A tryptophan sits on one of the strands of this Pseudomonas lipoprotein, offering a broad aromatic ring for a binder to lean against. The same face of the target carries a phenylalanine, several threonines and a loop bearing an arginine. The binder is a helical miniprotein of 79 residues.

Target sequence: MKLRTSLAALMVAASLFGCTTSSTHGVNVNLVATRQNAGQIGTVTLTDWDKKTGLSFFISGAPMGVTLPLRLYSFINNGSCEQPGSVAYAMNDTVNTERQPVRGWSFTRTAPVPLQTLVDGKYSVVVRTASTDGNVDIFCGDIKATEPVK

Starting binder: GISPRELLEKLKKEYKKNFSSAIKFLETLSEKEIKQILKYAEKQAYIASKSSLKKQLMYYQLANQIIMFLFKLEKKKNQ

A model of the two together, with the target as the first chain:
Amino acid sequence: MKLRTSLAALMVAASLFGCTTSSTHGVNVNLVATRQNAGQIGTVTLTDWDKKTGLSFFISGAPMGVTLPLRLYSFINNGSCEQPGSVAYAMNDTVNTERQPVRGWSFTRTAPVPLQTLVDGKYSVVVRTASTDGNVDIFCGDIKATEPVK
Amino acid sequence: GISPRELLEKLKKEYKKNFSSAIKFLETLSEKEIKQILKYAEKQAYIASKSSLKKQLMYYQLANQIIMFLFKLEKKKNQ
């Protein structure tokens, strides 16, 4: 009785502590403007869509002289912004953006990879202009678990 | 009802707790209310851009949360 009660209590306690897995519903990635887009700010929110990741971008601007309506390509690369690897996922089935009423652009993309895979590995997000605007990288951000900006 | 300003402040409080709390709050709102607070968040991001990059980023993140929720809602309608 004591032994079975102790084992059951230990199993229940271990289940409560050991069965609690870190579950990431969403992460924010701060986008750092490249030299070609200096002074602009952005963020992308990655959201857990089970076997996919939803990405929502907000940026303050793109380089002067870009063609309107603005078309932006986006990628998840292996590696970091400082040491980028190959493209892991291109998110360019659509390249359209929405102009915000006052300033900036927003757009959404999807990647065929679970969010937790991205958070557990070493990946970065890159935003690039279309060929008509020079195919230049304008933002990069390292994917890692971060708290919301306060 | 409640003004878009008050609704956004409540979303902000839930968002600071975690993503799940923010999602649960959005689930209590009508699609019209959600679209109104999105527009208000975008306006607040612009206002913040004049004084605080930290606030601008925060409003961008709130707007993103709302957009991702609206996208999920639209997908549900099309099932």

All the structures and binding effects described here come from computation, with no measurement behind them.

At the start, the binder's fourth helix lies across the target's strands, from I41 to W49. Its third helix reaches the loop around target R103, and its F19 rests near target G26. Each design mutates the incumbent, the best binder so far, and is compared with it.

## Design 1: positions 54 and 71

K to L at position 54 and F to Y at position 71 together give a large predicted loss. Position 54 only grazes the target's tail before and after, and the tyrosine meets target W49 as the phenylalanine did. Binder Y60 loses touch with target I41. The added hydroxyl may be poorly accommodated, but these small contact changes do not explain so steep a drop.

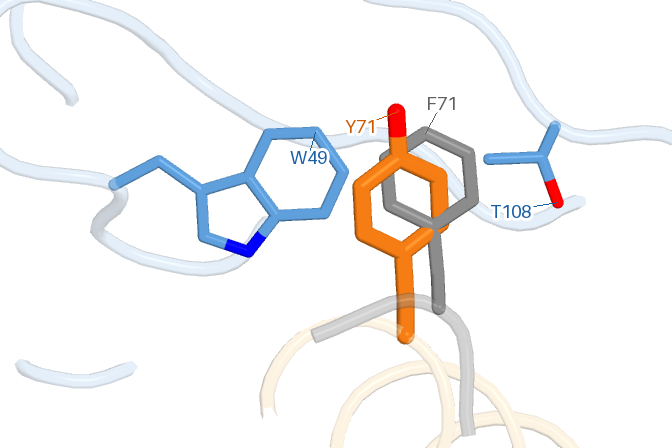
F to Y at position 71 beside target W49 and T108, with the old side chain gray, the new one orange and target residues blue. In every panel, a dashed line is a polar contact in that particular model; the discussion ignores those that don't recur across predictions.

## Design 2: position 49

With S to K at position 49, the binder scores below the incumbent. The serine has no lasting contact with the target, whereas the lysine brings a positive charge close to target R103. Repulsion is the likely cause: a position that touches nothing can still matter once its side chain is longer and charged.

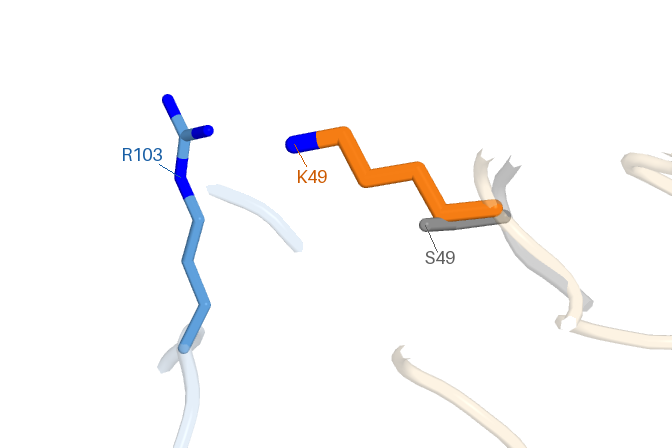
S to K at position 49, with target R103.

## Design 3: positions 64 and 68

Changing N to D at position 64 and M to V at position 68 has a strongly negative predicted effect. The variant cannot be placed reliably on the target. In the incumbent, N64 hydrogen-bonds to target T45 and S56, including the latter's backbone, while M68 spreads over T47, W49, G54 and S56. Aspartate cannot donate hydrogen bonds as the amide does, and valine has less reach, so either could be responsible.

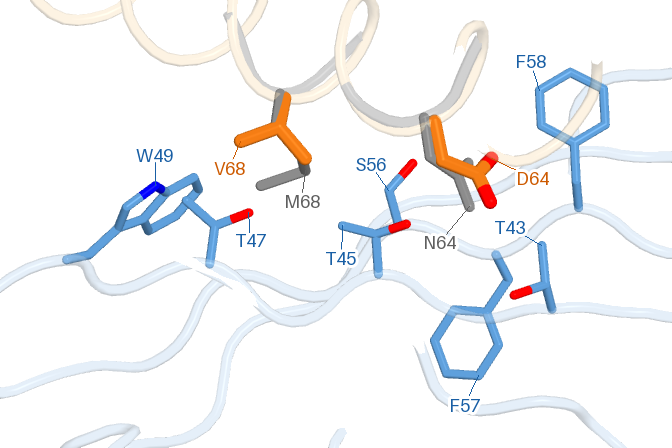
N to D at position 64 and M to V at position 68, laid onto the incumbent's pose near target T45, T47, W49 and S56.

## Design 4: positions 16 and 58

The pairing of K to I at position 16 with M to F at position 58 underperforms in silico. Binder K16 lies against target K150 and binder M58 against V149, and neither replacement keeps a stable contact. Long, flexible side chains may follow the target's tail better than stiffer ones. Extra hydrophobicity offers little if it misses the target.

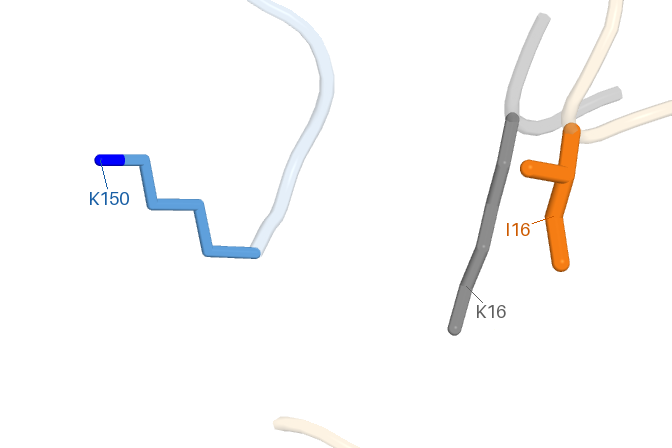
K to I at position 16, with target K150.

## Design 5: positions 19 and 61

Here the mutations are F to S at position 19 and Q to T at position 61, and the predicted loss is large. No dependable binding arrangement emerges. In the incumbent, F19 covers target G26, V27 and T45, and Q61 reaches N28, T43 and V149. Both replacements are smaller, which plausibly leaves this stretch of strand uncovered.

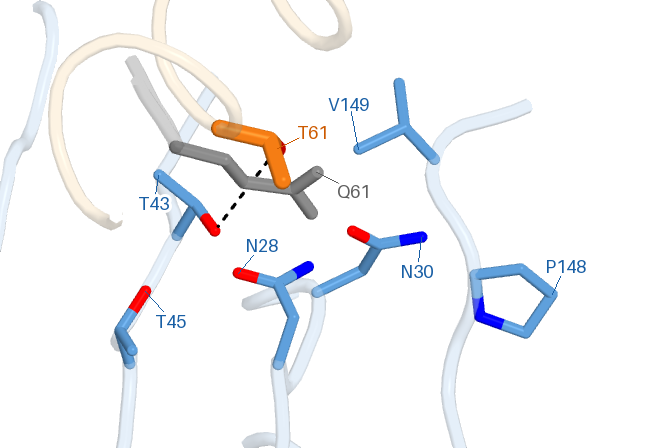
Q to T at position 61, with target N28, N30, T43 and V149.

## Design 6: positions 42, 67 and 71

A variant with E to D at position 42, I to P at position 67 and F to V at position 71 scores far below the incumbent. Its placement is uncertain. The original E42 touches target F58 and Q100, I67 also touches F58, and F71 meets W49. Proline is a natural suspect because it disrupts helices, though the other two mutations both shorten contacting side chains.

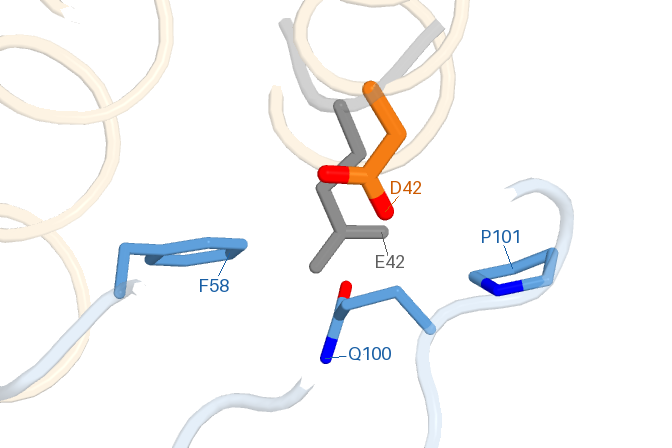
E to D at position 42, laid onto the incumbent's pose near target F58, Q100 and P101.

## Design 7: positions 15 and 63

Y to G at position 15 and A to F at position 63 leave the prediction essentially unchanged, so neither is kept. Glycine gives up the tyrosine's hydrogen bond to target N28 and its contact with P148. The new phenylalanine retains target F58 and adds V102. The binder also shifts, with its F19 trading target V27 for H25 and T47, so gains and losses may be cancelling.

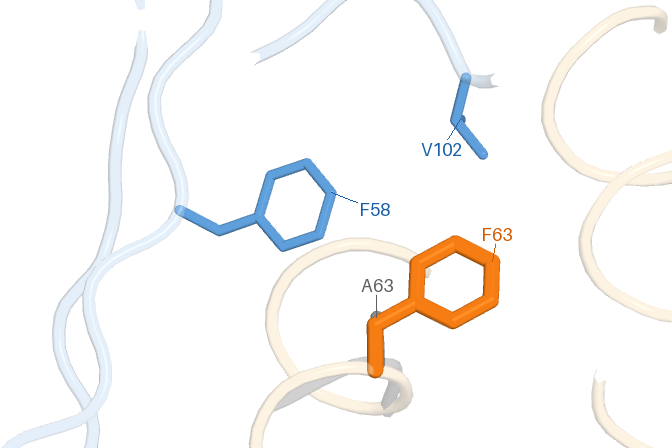
A to F at position 63, with target F58 and V102.

## Design 8: position 71

F to M at position 71 brings a predicted gain, and this design becomes the incumbent. Both side chains rest against target W49, so the contacts alone do not explain the difference. Methionine's flexible, sulfur-containing chain may fit the tryptophan more comfortably than a rigid ring does. Because the mutation comes alone, the credit belongs to it.

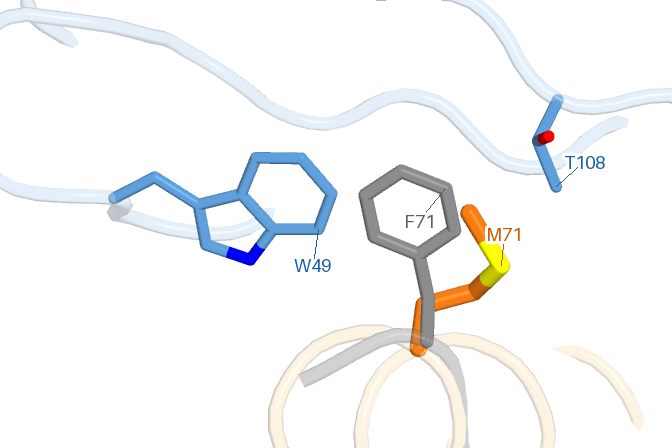
F to M at position 71, with target W49 and T108.

## Design 9: positions 24, 46 and 67

Combining K to T at position 24, Y to E at position 46 and I to M at position 67 underperforms badly in silico. Position 24 stays clear of the target, and position 67 keeps its contact with target F58. Binder Y46 lies against target V102 and R103, but glutamate retains only V102 and forms no salt bridge with the arginine. Binder M68 also loses target T108. Removing the aromatic ring may be costly, although that change is not isolated.

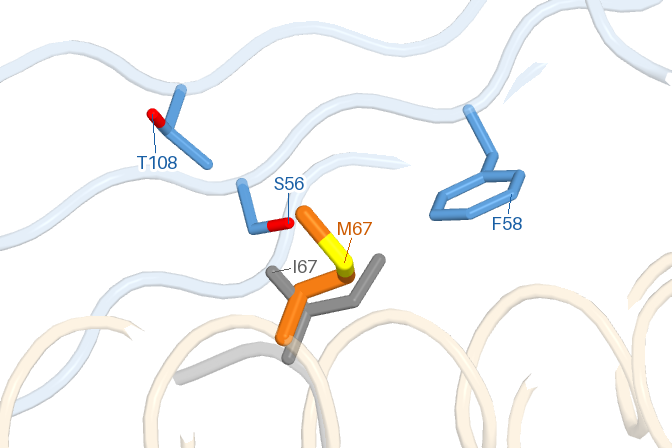
I to M at position 67, with target S56, F58 and T108.

## Design 10: positions 56 and 61

For Q to E at position 56 with Q to K at position 61, the predicted effect is positive, and both mutations carry forward. E56 keeps the contact with target I41 and adds a salt bridge to R103. K61 stays against target N28 and T43 while gaining a hydrogen bond to N30. These additions seem to outweigh the loss of hydrogen bonds from binder Y15 to target N28 and from binder N64 to target T45. The salt bridge is the counterpart of design 2, placing an opposite charge by the same arginine.

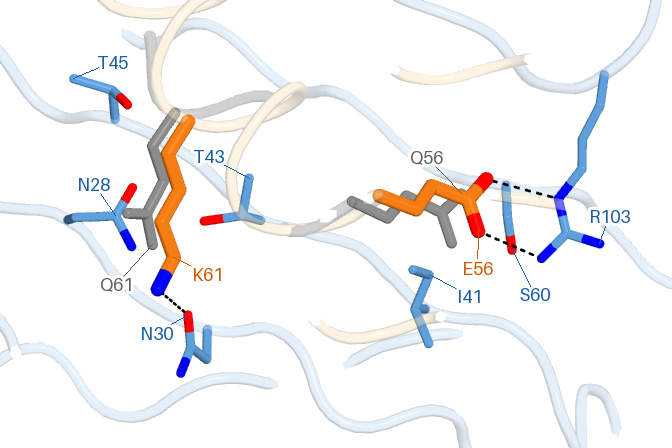
Q to K at position 61 and Q to E at position 56, with target N28, N30, I41, T43 and R103.

## Design 11: positions 15, 42 and 68

Y to F at position 15, E to I at position 42 and M to L at position 68 jointly outperform the incumbent in silico, and all are adopted. Position 15 gives up target V149 and just brushes N28. I42 sets a nonpolar side chain against target F58 and also reaches Q100. L68 keeps the methionine's patch, from target T47 and W49 to S56, and adds T45. Binder N64 recovers its hydrogen bond to T45. A snugger hydrophobic fit is a reasonable reading, though no single mutation can claim it.

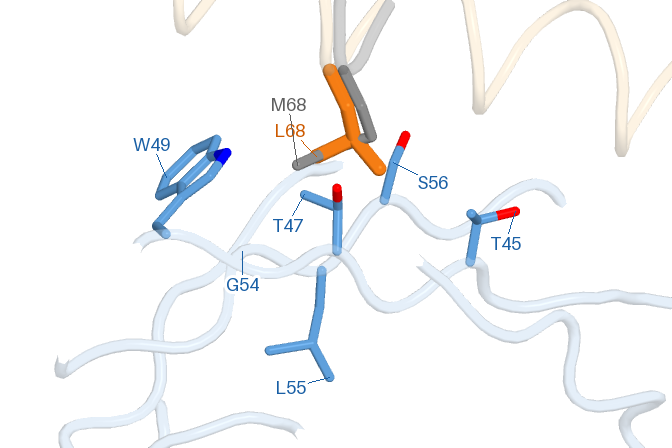
M to L at position 68, with target T45, T47, W49, G54, L55 and S56.

## Design 12: position 15

After F to L at position 15, the binder scores level with the incumbent, which stays. A faint contact with target N28 gives way to an equally faint one with V149. Together with design 7, this suggests that position 15 contributes little.

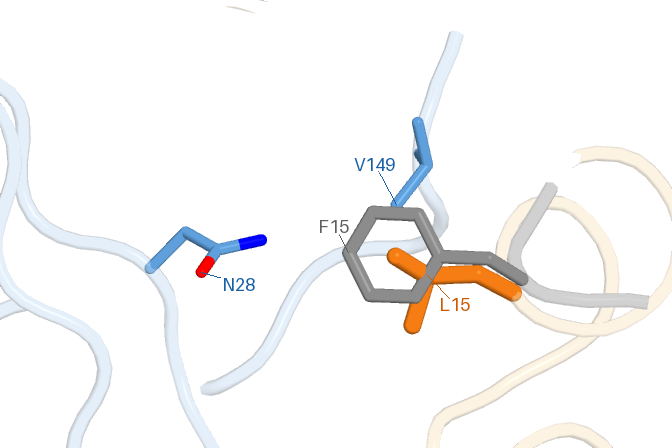
F to L at position 15, with target N28 and V149.

## Design 13: positions 19, 65 and 68

A large predicted loss follows F to T at position 19, Q to Y at position 65 and L to H at position 68. The modelled complex is too uncertain to read. In the incumbent, F19 spans target H25 through N28 as well as T45, L68 fills the patch beside W49, and Q65 only skims T45. Making two well-seated hydrophobic residues more polar probably hurts, and the bulky tyrosine could add crowding.

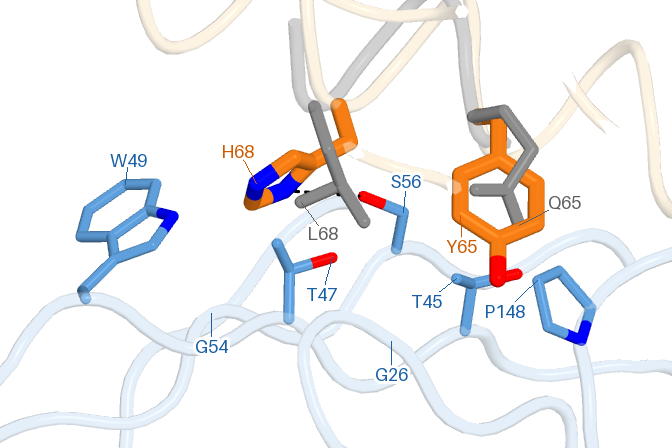
L to H at position 68 and Q to Y at position 65, with target T45, T47, W49 and S56.

## Design 14: positions 19, 49 and 65

This design carries F to Q at position 19, S to A at position 49 and Q to L at position 65, and it scores below the incumbent. Of the phenylalanine's broad footprint, glutamine keeps only target G26. Position 49, which now touches target R103 in the incumbent, loosens that contact, and binder E56 no longer nestles against the arginine. L65 drifts clear of target T45. The shrunken footprint at position 19 is the most conspicuous change.

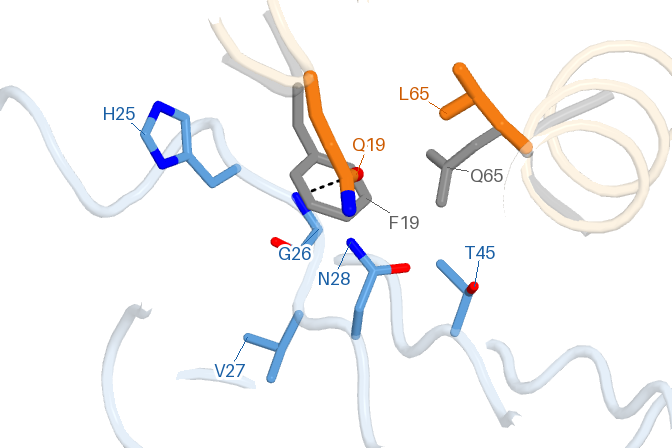
F to Q at position 19 and Q to L at position 65, with target H25, G26, V27, N28 and T45.

## Design 15: position 72

K to L at position 72 makes no appreciable difference in silico and is not retained. Lysine and leucine both make only glancing contact with target W49. The position appears too peripheral for a hydrophobic side chain to pay off.

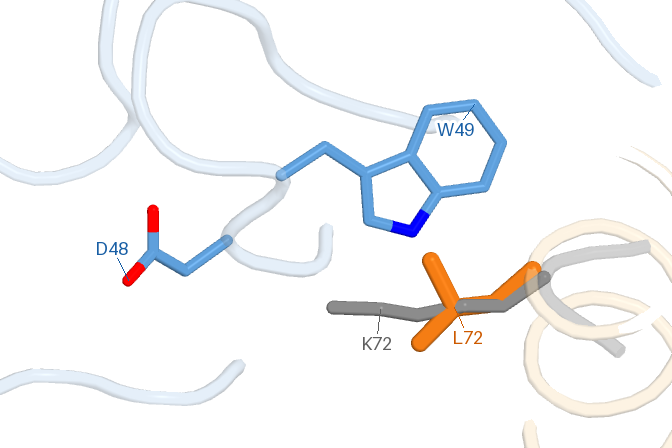
K to L at position 72, with target D48 and W49.

## Design 16: positions 57, 64 and 71

With L to Y at position 57, N to H at position 64 and M to S at position 71, the predicted effect is sharply negative. The binder finds no trustworthy position. The incumbent's L57 sits over target I41, G42 and T43, and its M71 touches W49 and T108. Between them, N64 hydrogen-bonds to the side chains of target T45 and S56 and the backbone of T43 and S56. Histidine may be unable to reproduce that network, tyrosine may crowd its site, and serine is probably too short.

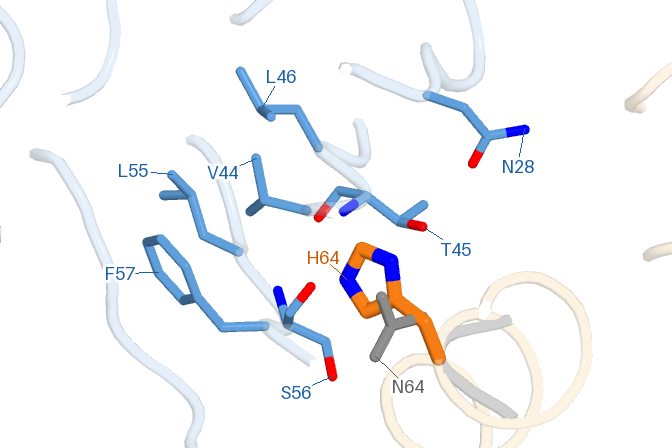
N to H at position 64, laid onto the incumbent's pose near target T45, L55, S56 and F57.

## Design 17: positions 19 and 61

F to L at position 19 plus K to E at position 61 scores far below the incumbent. Leucine holds on to target H25 alone, hinting that hydrophobicity cannot stand in for a flat ring here. Glutamate still lies against target N28 and T43 but lacks the lysine's hydrogen bond to N30. Binder E56 also sits less closely against target R103.

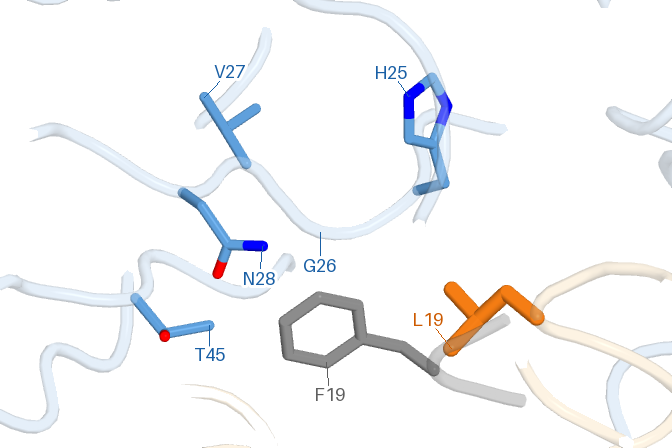
F to L at position 19, with target H25, G26, V27, N28 and T45.

## Design 18: positions 19 and 56

F to L at position 19 and E to D at position 56 produce a large predicted loss. No reliable complex is obtained. The ring over target G26 is gone again, and aspartate, though still negative, may be too short to touch I41 while bridging to R103 as glutamate does.

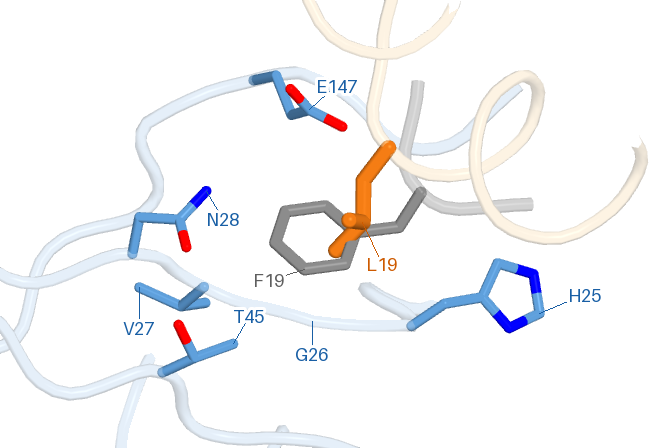
F to L at position 19, shown among target H25, G26, V27, N28, T45 and E147.

## What this target wants

The best binder overall is design 11, which also inherits the mutations of designs 8 and 10. It scores far above the starting binder in silico, and its predicted interface is confident.

Final binder: GISPRELLEKLKKEFKKNFSSAIKFLETLSEKEIKQILKYAIKQAYIASKSSLKKELMYYKLANQIILFLMKLEKKKNQ

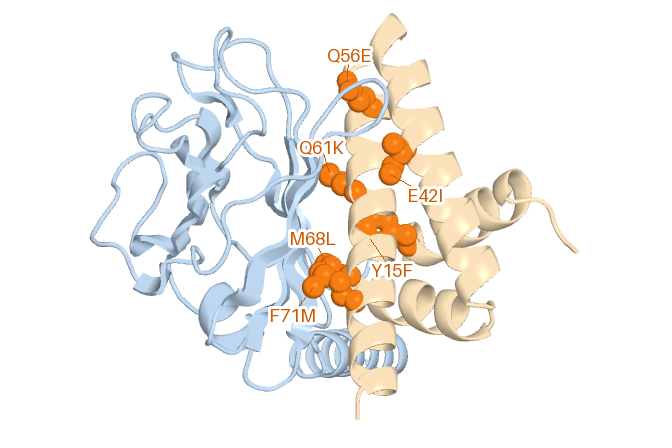
The whole final complex, with the target pale blue, the binder pale orange and side chains that differ from the start as orange spheres.

The predictions favor a fourth helix that alternates hydrophobic cover with well-placed polar groups. On the binder, L53, L57 and Y60 gather around target I41, with Y60, A63 and the third helix's I42 against F58. L68 and a flexible M71 cover the W49 end. In the middle, the amide of N64 bonds to target T45 and S56, and the long K61 reaches N30. Off this helix, aromatic rings are favored at position 19, over target G26, and tentatively at position 46, beside V102. Every design replacing F19 or N64 fares worse, though always with other mutations present.

Near target R103, the predictions favor a glutamate at binder position 56 and disfavor a lysine at position 49. They also argue against shrinking the main contact residues, making the hydrophobic ones polar, or putting proline in the fourth helix. The substitutions tried alone at peripheral positions 15 and 72 offer no predicted benefit.